Student: The target is the bacterial medium/long-chain acyl-CoA thioesterase YigI.

Target sequence: MNEARIRESFARQAFMGTIGASLGRIAPGAVDITLPVQGALLQQNGFVHAGATASIADSACGYAAMTLMPEGADVLSVEFKVNLLTPAVGTTLVARAQVIRSGRTISVCRATVFAVDAHGGEKPVLEMQGTMMTVPLP

Starting minibinder sequence: GHKRTDVTKLTDQELVDNSAKLRGMLGELAAIIAENHPIPQETGSKKVKERAEQRVDAAADLAEEIVDDLKDTILQMKKNAAANQ

Predicted complex (target, then binder):
């Protein structure tokens, strides 16, 4: 399942530290990433920037794929598509990713990013389909 | 099947173009896989389920061939970058 390596890899992502993201649930084929909303993440109209929501979805997909990869493998994003569903308004964002199919080298993943409001209500703000590639460690 | 590219004969721009093309093809195959994953249920749906699995398997097999080409392309780009030093 590579959980320790996923936690170590996430900790080395300077970008995730910069935006304040944290790993959540790690399970076979499924990874969550949480992101508290901060002013530095907002776009010009006060919504969370799509770059922030897409970045946690992409990393969640990559790590979800990594849970099903052989020990010692790393992951690289090949491509992804996002659909921006609603403006991202909330106190926290949660990316929930899961593997649709884990192949020898190619894994297809899906993630939804939810915005959580002050009352704990959640709504989907972004949906991603990502293609992840198994690579040897650098 | 997918025709393997001789990446050693490509210019730097052709390698970039090839990388973009192969990533796009992988995205189209991944969409086929994702669209057929929630398989319809129940009686009469067994035949539909088997066809969906066949489409997923075929797309996945082709994607694995294409990713090998992408790896060759990426490796050649790294070789060319090192040779320019």
């Amino acid at each position: 399942m590579n959980e320790a390596r996923i936690r170590e890899s996430f900790a080395r992502q300077a970008f995730m530290g910069t935006i304040g993201a944290s790993l959540g649930r790690i399970a076979p084929g499924a990874v969550d990433i949480t992101l508290p909303v901060q002013g530095a993440l907002l776009q010009q109209n006060g919504f969370v920037h799509a770059g922030a929501t897409a970045s946690i979805a992409d990393s969640a997909c990559g790590y979800a794929a990594m849970t099903l990869m052989p020990e010692g493998a790393d992951v690289l994003s090949v491509e992804f598509k996002v659909n921006l569903l609603t403006p991202a308004v909330g106190t926290t964002l949660v990316a929930r990713a899961q593997v649709i199919r884990s192949g020898r080298t190619i894994s297809v993943c899906r993630a939804t990013v939810f915005a959580v409001d002050a009352h704990g209500g959640e709504k989907p703000v972004l949906e991603m389909q990502g293609t992840m590639m198994t690579v040897p460690l650098p | 099947g997918h025709k393997r590219t001789d990446v050693t004969k490509l210019t730097d721009q052709e390698l970039v173009d090839n990388s973009a093309k192969l990533r796009g093809m992988l995205g189209e195959l991944a969409a086929i896989i994702a669209e057929n994953h929630p398989i319809p249920q129940e009686t009469g749906s067994k035949k539909v389920k088997e066809r969906a699995e066949q489409r997923v398997d075929a797309a996945a097999d082709l994607a694995e061939e294409i990713v090998d080409d992408l790896k060759d392309t990426i490796l050649q780009m790294k070789k060319n970058a090192a040779a320019n030093q």

Tutor: All the structures here are computed, so every effect on binding is a prediction, not a measurement.

Student: What happens with the binder replacement Leu26 to Tyr?

Tutor: Predicted binding is far weaker. Leu26, in helix 1, rests against the target's Val78 and Ile106. Tyrosine may be too bulky and polar for that hydrophobic patch, but the model cannot place this design reliably. The starting sequence remains our template, the best design so far.

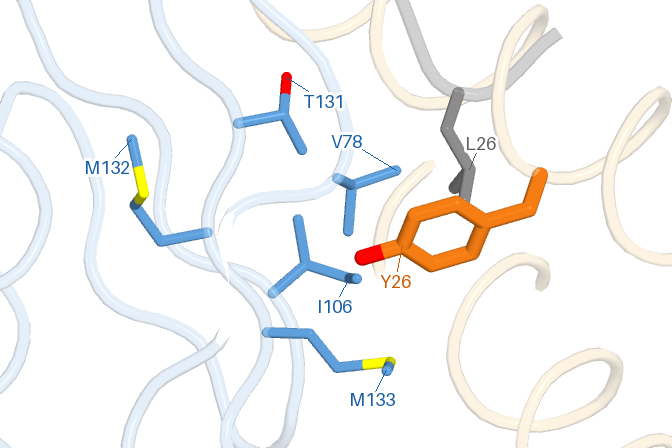
Leu26 to Tyr near target Val78, Ile106 and Met133, with the old side chain gray, the new one orange and target residues blue. Throughout, dashed lines are the polar contacts of just the one model drawn; only those that persist from model to model count as bonds in the text.

Student: What about Pro38 to Asp, also in helix 1?

Tutor: That design comes out ahead in the prediction. Proline makes no lasting contact, whereas aspartate forms a salt bridge with target Arg110, although binder His37 loses its hydrogen bond to the backbone of target Ile100. Either the charge pair or the removal of a helix-disrupting proline could help. Asp38 joins the template.

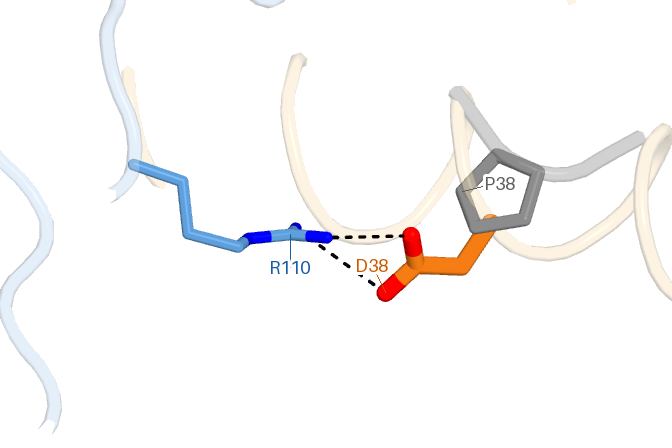
Pro38 to Asp beside target Arg110.

Student: How does Glu64 to Phe fare in helix 2?

Tutor: Computed binding goes down sharply. Glu64 hydrogen-bonds to the target backbone at Arg104, Thr105 and Ile106, and also pairs with the charge of Arg104 and bonds to the Thr105 side chain. A phenyl ring can do none of this, which may be why no trustworthy bound arrangement emerges.

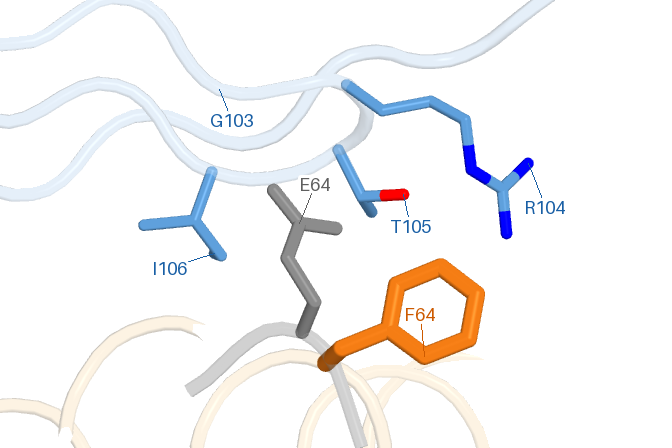
Glu64 to Phe with target Gly103, Arg104, Thr105 and Ile106.

Student: And Ala34 to Ile, in helix 1?

Tutor: Predicted binding is stronger, so the template takes Ile34. Alanine offers only a backbone hydrogen bond to target Arg110, while isoleucine lies across the target's Ile100, Val108, Arg110 and Gln129, probably filling spare room over these strands. Nearby contacts shift too: binder Gly27 gains a backbone hydrogen bond to target Gln129, and binder Leu26 loses its packing.

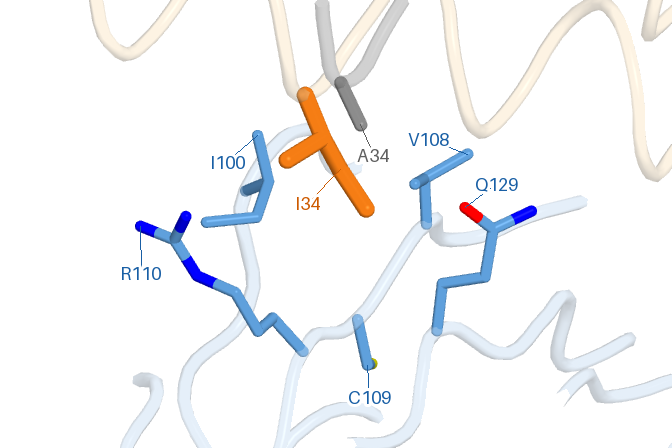
Ala34 to Ile among target Ile100, Val108, Arg110 and Gln129.

Student: What does Asp68 to Gln do in helix 2?

Tutor: Computed binding is about the same, and Asp68 stays. Glutamine only grazes target Thr105, and the salt bridges from binder positions 68 and 64 to target Arg104 both disappear. Those charge pairs apparently add little.

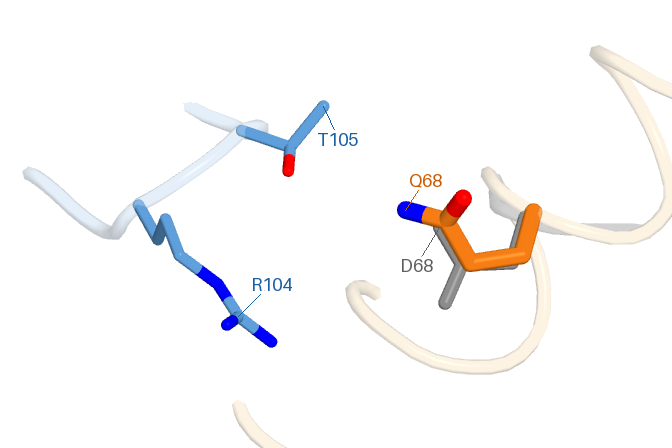
Asp68 to Gln next to target Arg104 and Thr105.

Student: Suppose the replacement is Ile34 to Tyr?

Tutor: That design is far inferior by the score. Tyrosine still meets the target's Ile100, Arg110 and Gln129 but misses Val108. The binder also loses the Gly27 hydrogen bond and Asp38 salt bridge, though Leu26 regains its packing. The large ring seems to shift how helix 1 sits, and the template keeps isoleucine.

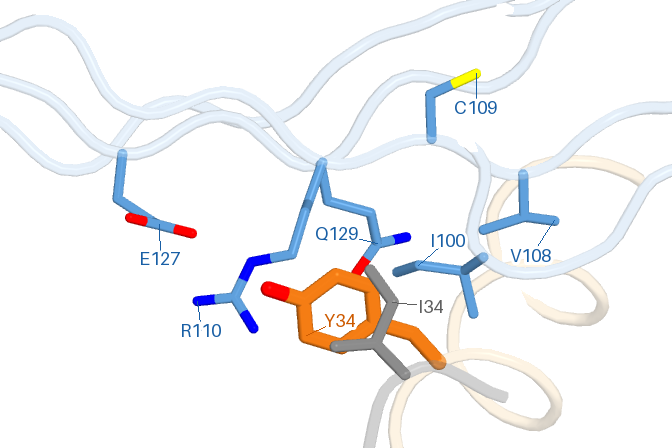
Ile34 to Tyr with target Ile100, Val108, Arg110 and Gln129.

Student: How about Glu64 to Met?

Tutor: It comes out behind in the prediction. Methionine leans on target Thr105 but makes none of glutamate's hydrogen bonds, and the binder's Val67, Asp68 and Lys71 lose contacts as well. A flexible chain of similar length appears insufficient without a polar tip to engage the loop's backbone.

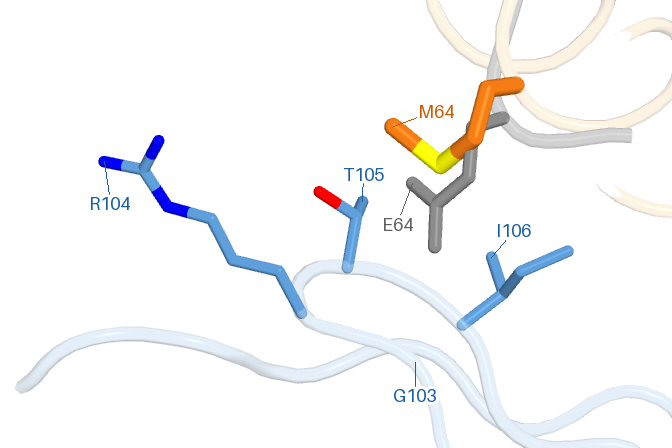
Glu64 to Met beside the target stretch from Gly103 to Ile106.

Student: And Glu64 to Arg?

Tutor: Predicted binding is weaker than the template's. Arginine merely brushes target Thr105, the backbone hydrogen bonds are gone, and binder Asp68 no longer pairs with target Arg104. Backbone NH groups need an acceptor, and arginine's side chain is a donor. Its positive charge may also be unwelcome beside Arg104.

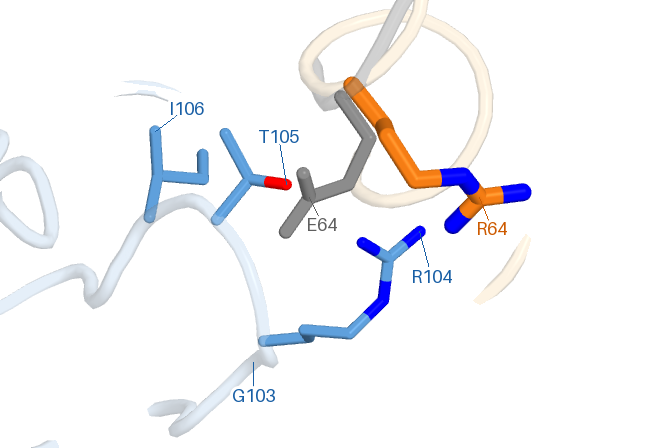
Glu64 to Arg near target Gly103, Arg104, Thr105 and Ile106.

Student: What comes of Val56 to Asp, in helix 2?

Tutor: Computed binding goes down, so Val56 stays. Valine sits against target Arg101, and aspartate keeps that contact while adding a salt bridge, so the contacts don't explain the decline. Binder Asp57 pairs with that arginine from the start, and a neighboring acid might cost more in repulsion and lost hydration than it returns.

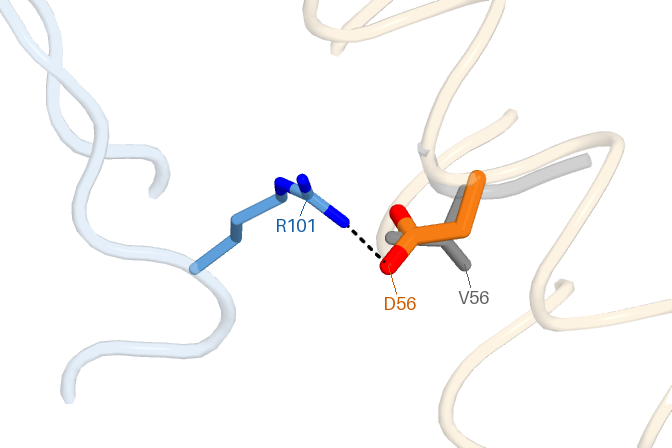
Val56 to Asp alongside target Arg101.

Student: What about Val67 to Gly, in the same helix?

Tutor: This design is superior by the score and becomes the template. Valine presses against the target's Thr105, Ile106 and Met133, which glycine hardly reaches. Meanwhile binder Leu26 recovers target Ile106, binder Glu64 meets target Gly103, and the hydrogen bond to the target's Thr105 side chain passes from Glu64 to binder Asp68. Some packing is lost elsewhere, and glycine usually destabilizes helices, but less bulk may let the neighbors settle better.

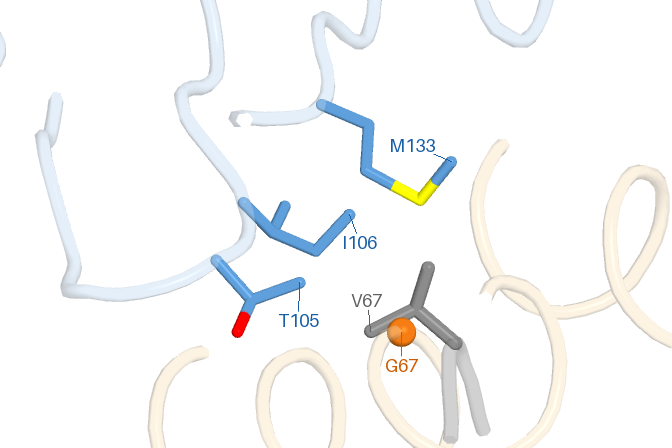
Val67 to Gly facing target Thr105, Ile106 and Met133.

Student: How does Glu64 to Asp compare?

Tutor: The two are roughly level in the prediction, and Glu64 is retained. The shorter acid loses the salt bridge to target Arg104 but still bonds to the backbone of Arg104, Thr105 and Ile106. Taken with phenylalanine, methionine and arginine, this suggests that what matters is a carboxylate holding that backbone.

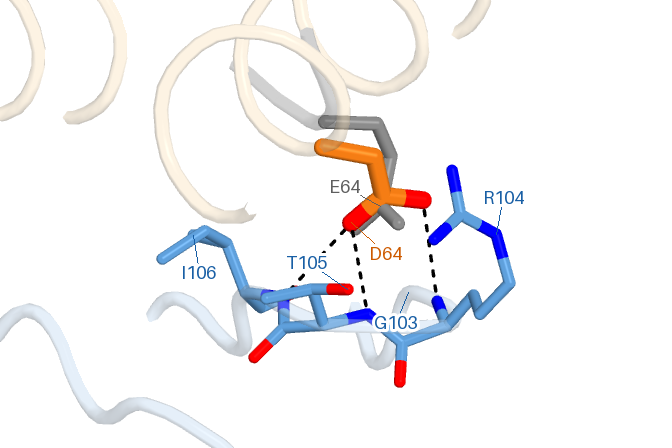
Glu64 to Asp with target residues Gly103 through Ile106.

Student: And Ala60 to Gly, in helix 2?

Tutor: Predicted binding hardly moves, so alanine stays. Its methyl group touches target Arg101, and glycine gives up most of that contact. Binder Ile33 now reaches the same arginine, perhaps compensating.

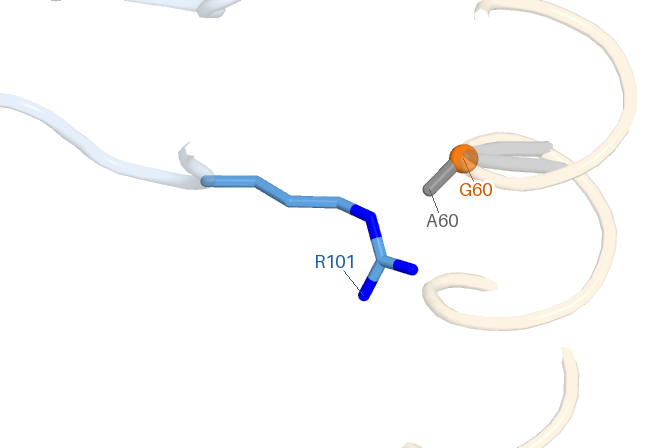
Ala60 to Gly next to target Arg101.

Student: What does Ala60 to Phe give?

Tutor: It is about even by the score, leaving the template as it is. The ring extends beyond target Arg101 to Ser102, Gly103, Ile106 and Val108, while binder Ile34 loses touch with target Ile100. The position seems tolerant of size, and a wider footprint brings no clear benefit.

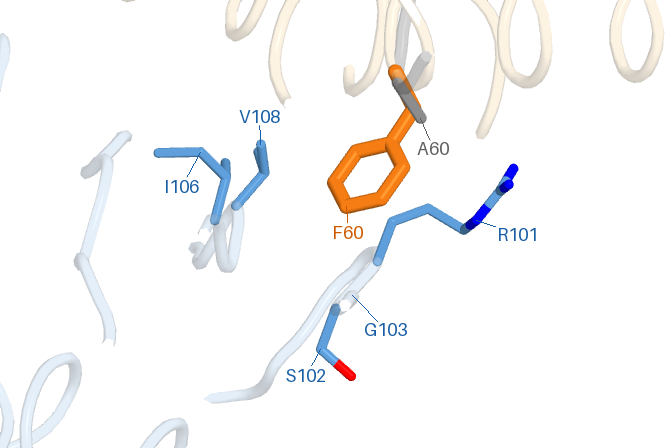
Ala60 to Phe among target Arg101, Ser102, Gly103, Ile106 and Val108.

Student: In helix 1, what happens with Arg23 to Tyr?

Tutor: The design falls behind in the prediction. Both side chains lie against target Val78, but only arginine hydrogen-bonds to its backbone. Binder Leu70 also loses contact with that valine. Arginine's long reach probably suits a free backbone carbonyl on this strand, and it stays in the template.

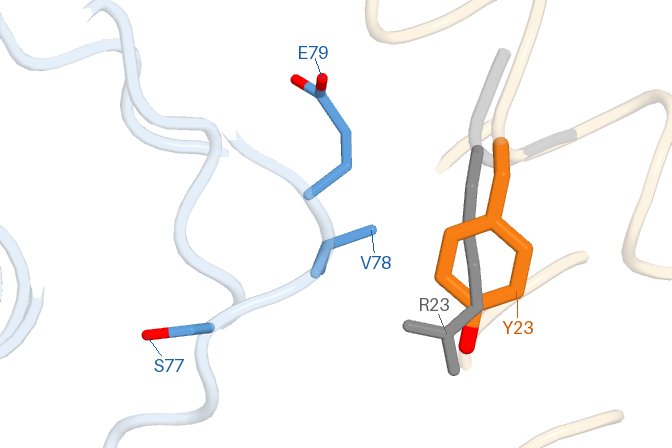
Arg23 to Tyr beside target Ser77, Val78 and Glu79.

Student: How about Lys71 to Phe, in helix 2?

Tutor: Computed binding is essentially unchanged, and Lys71 remains. Lysine contacts target Met133 and hydrogen-bonds to the backbone of Thr134. Phenylalanine keeps the methionine contact and exchanges the bond for packing against target Pro136, plausibly an even trade.

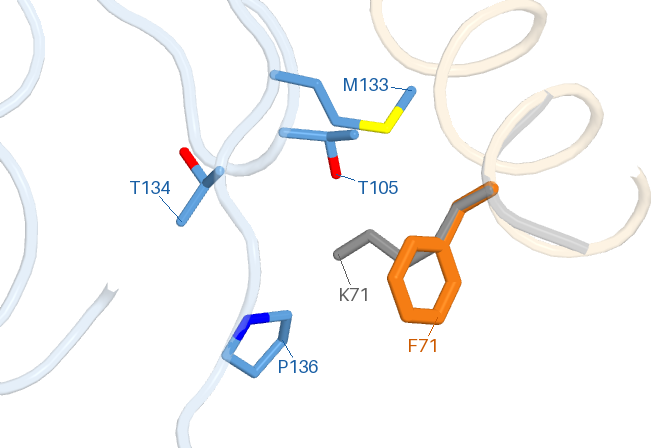
Lys71 to Phe near target Met133, Thr134 and Pro136.

Student: And Asp38 to Ser?

Tutor: It roughly ties with the template by the score, so Asp38 is kept. Serine gives up the salt bridge to target Arg110 and finds no stable contact of its own. The earlier gain here may therefore owe more to removing proline than to adding charge, though the template has changed in between.

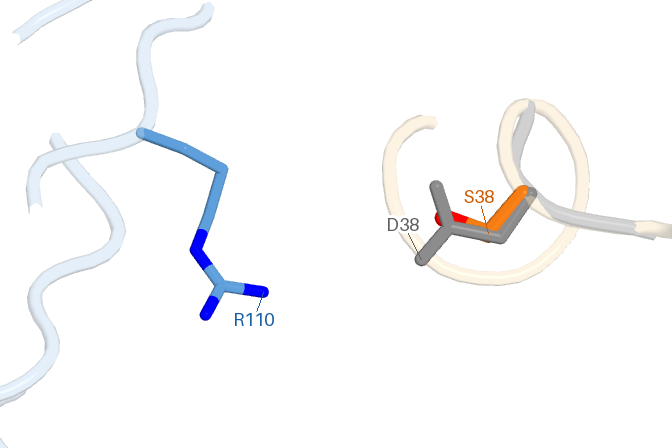
Asp38 to Ser with target Arg110.

Student: Which design is best overall?

Tutor: The one combining Pro38 to Asp, Ala34 to Ile and Val67 to Gly. Its predicted binding is far stronger than the starting design's, and its interface is modeled with confidence.

Its sequence is: GHKRTDVTKLTDQELVDNSAKLRGMLGELAAIIIENHDIPQETGSKKVKERAEQRVDAAADLAEEIGDDLKDTILQMKKNAAANQ

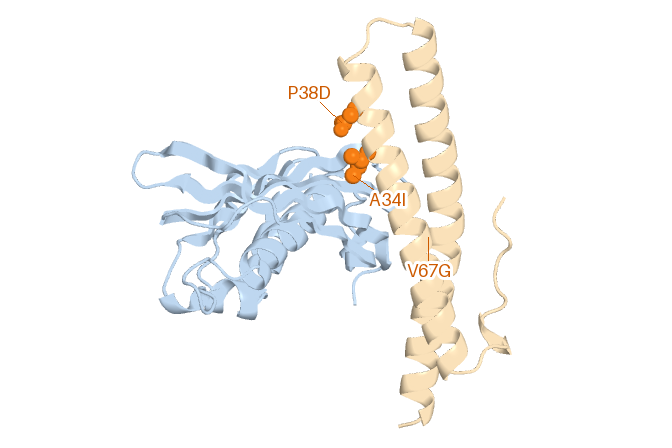
The whole final complex, with the target pale blue, the binder pale orange and side chains that differ from the start as orange spheres.

Student: So what does this target want from a binder?

Tutor: The predictions favor two helices that combine hydrogen bonds to the target's backbone with well-sized hydrophobic side chains. Binder position 64 calls for a carboxylate, Glu or Asp, to hold the backbone from target Arg104 to Ile106. At position 23, arginine supplies a donor for the backbone of target Val78. Isoleucine at 34 suits the surface around target Ile100 and Val108, and leucine at 26 suits the patch by target Ile106. Glycine is preferred to valine at binder position 67, and either Asp or Ser serves at 38.

The binder replacements to avoid are tyrosine at 23, 26 or 34, aspartate at 56, and Phe, Met or Arg at 64, and proline is best left out of 38. Positions 60, 68 and 71 tolerate the alternatives tried. Salt bridges to the target's arginines often prove dispensable in these models, which appear to reward backbone hydrogen bonds and a close fit more than extra charge pairs or bulk.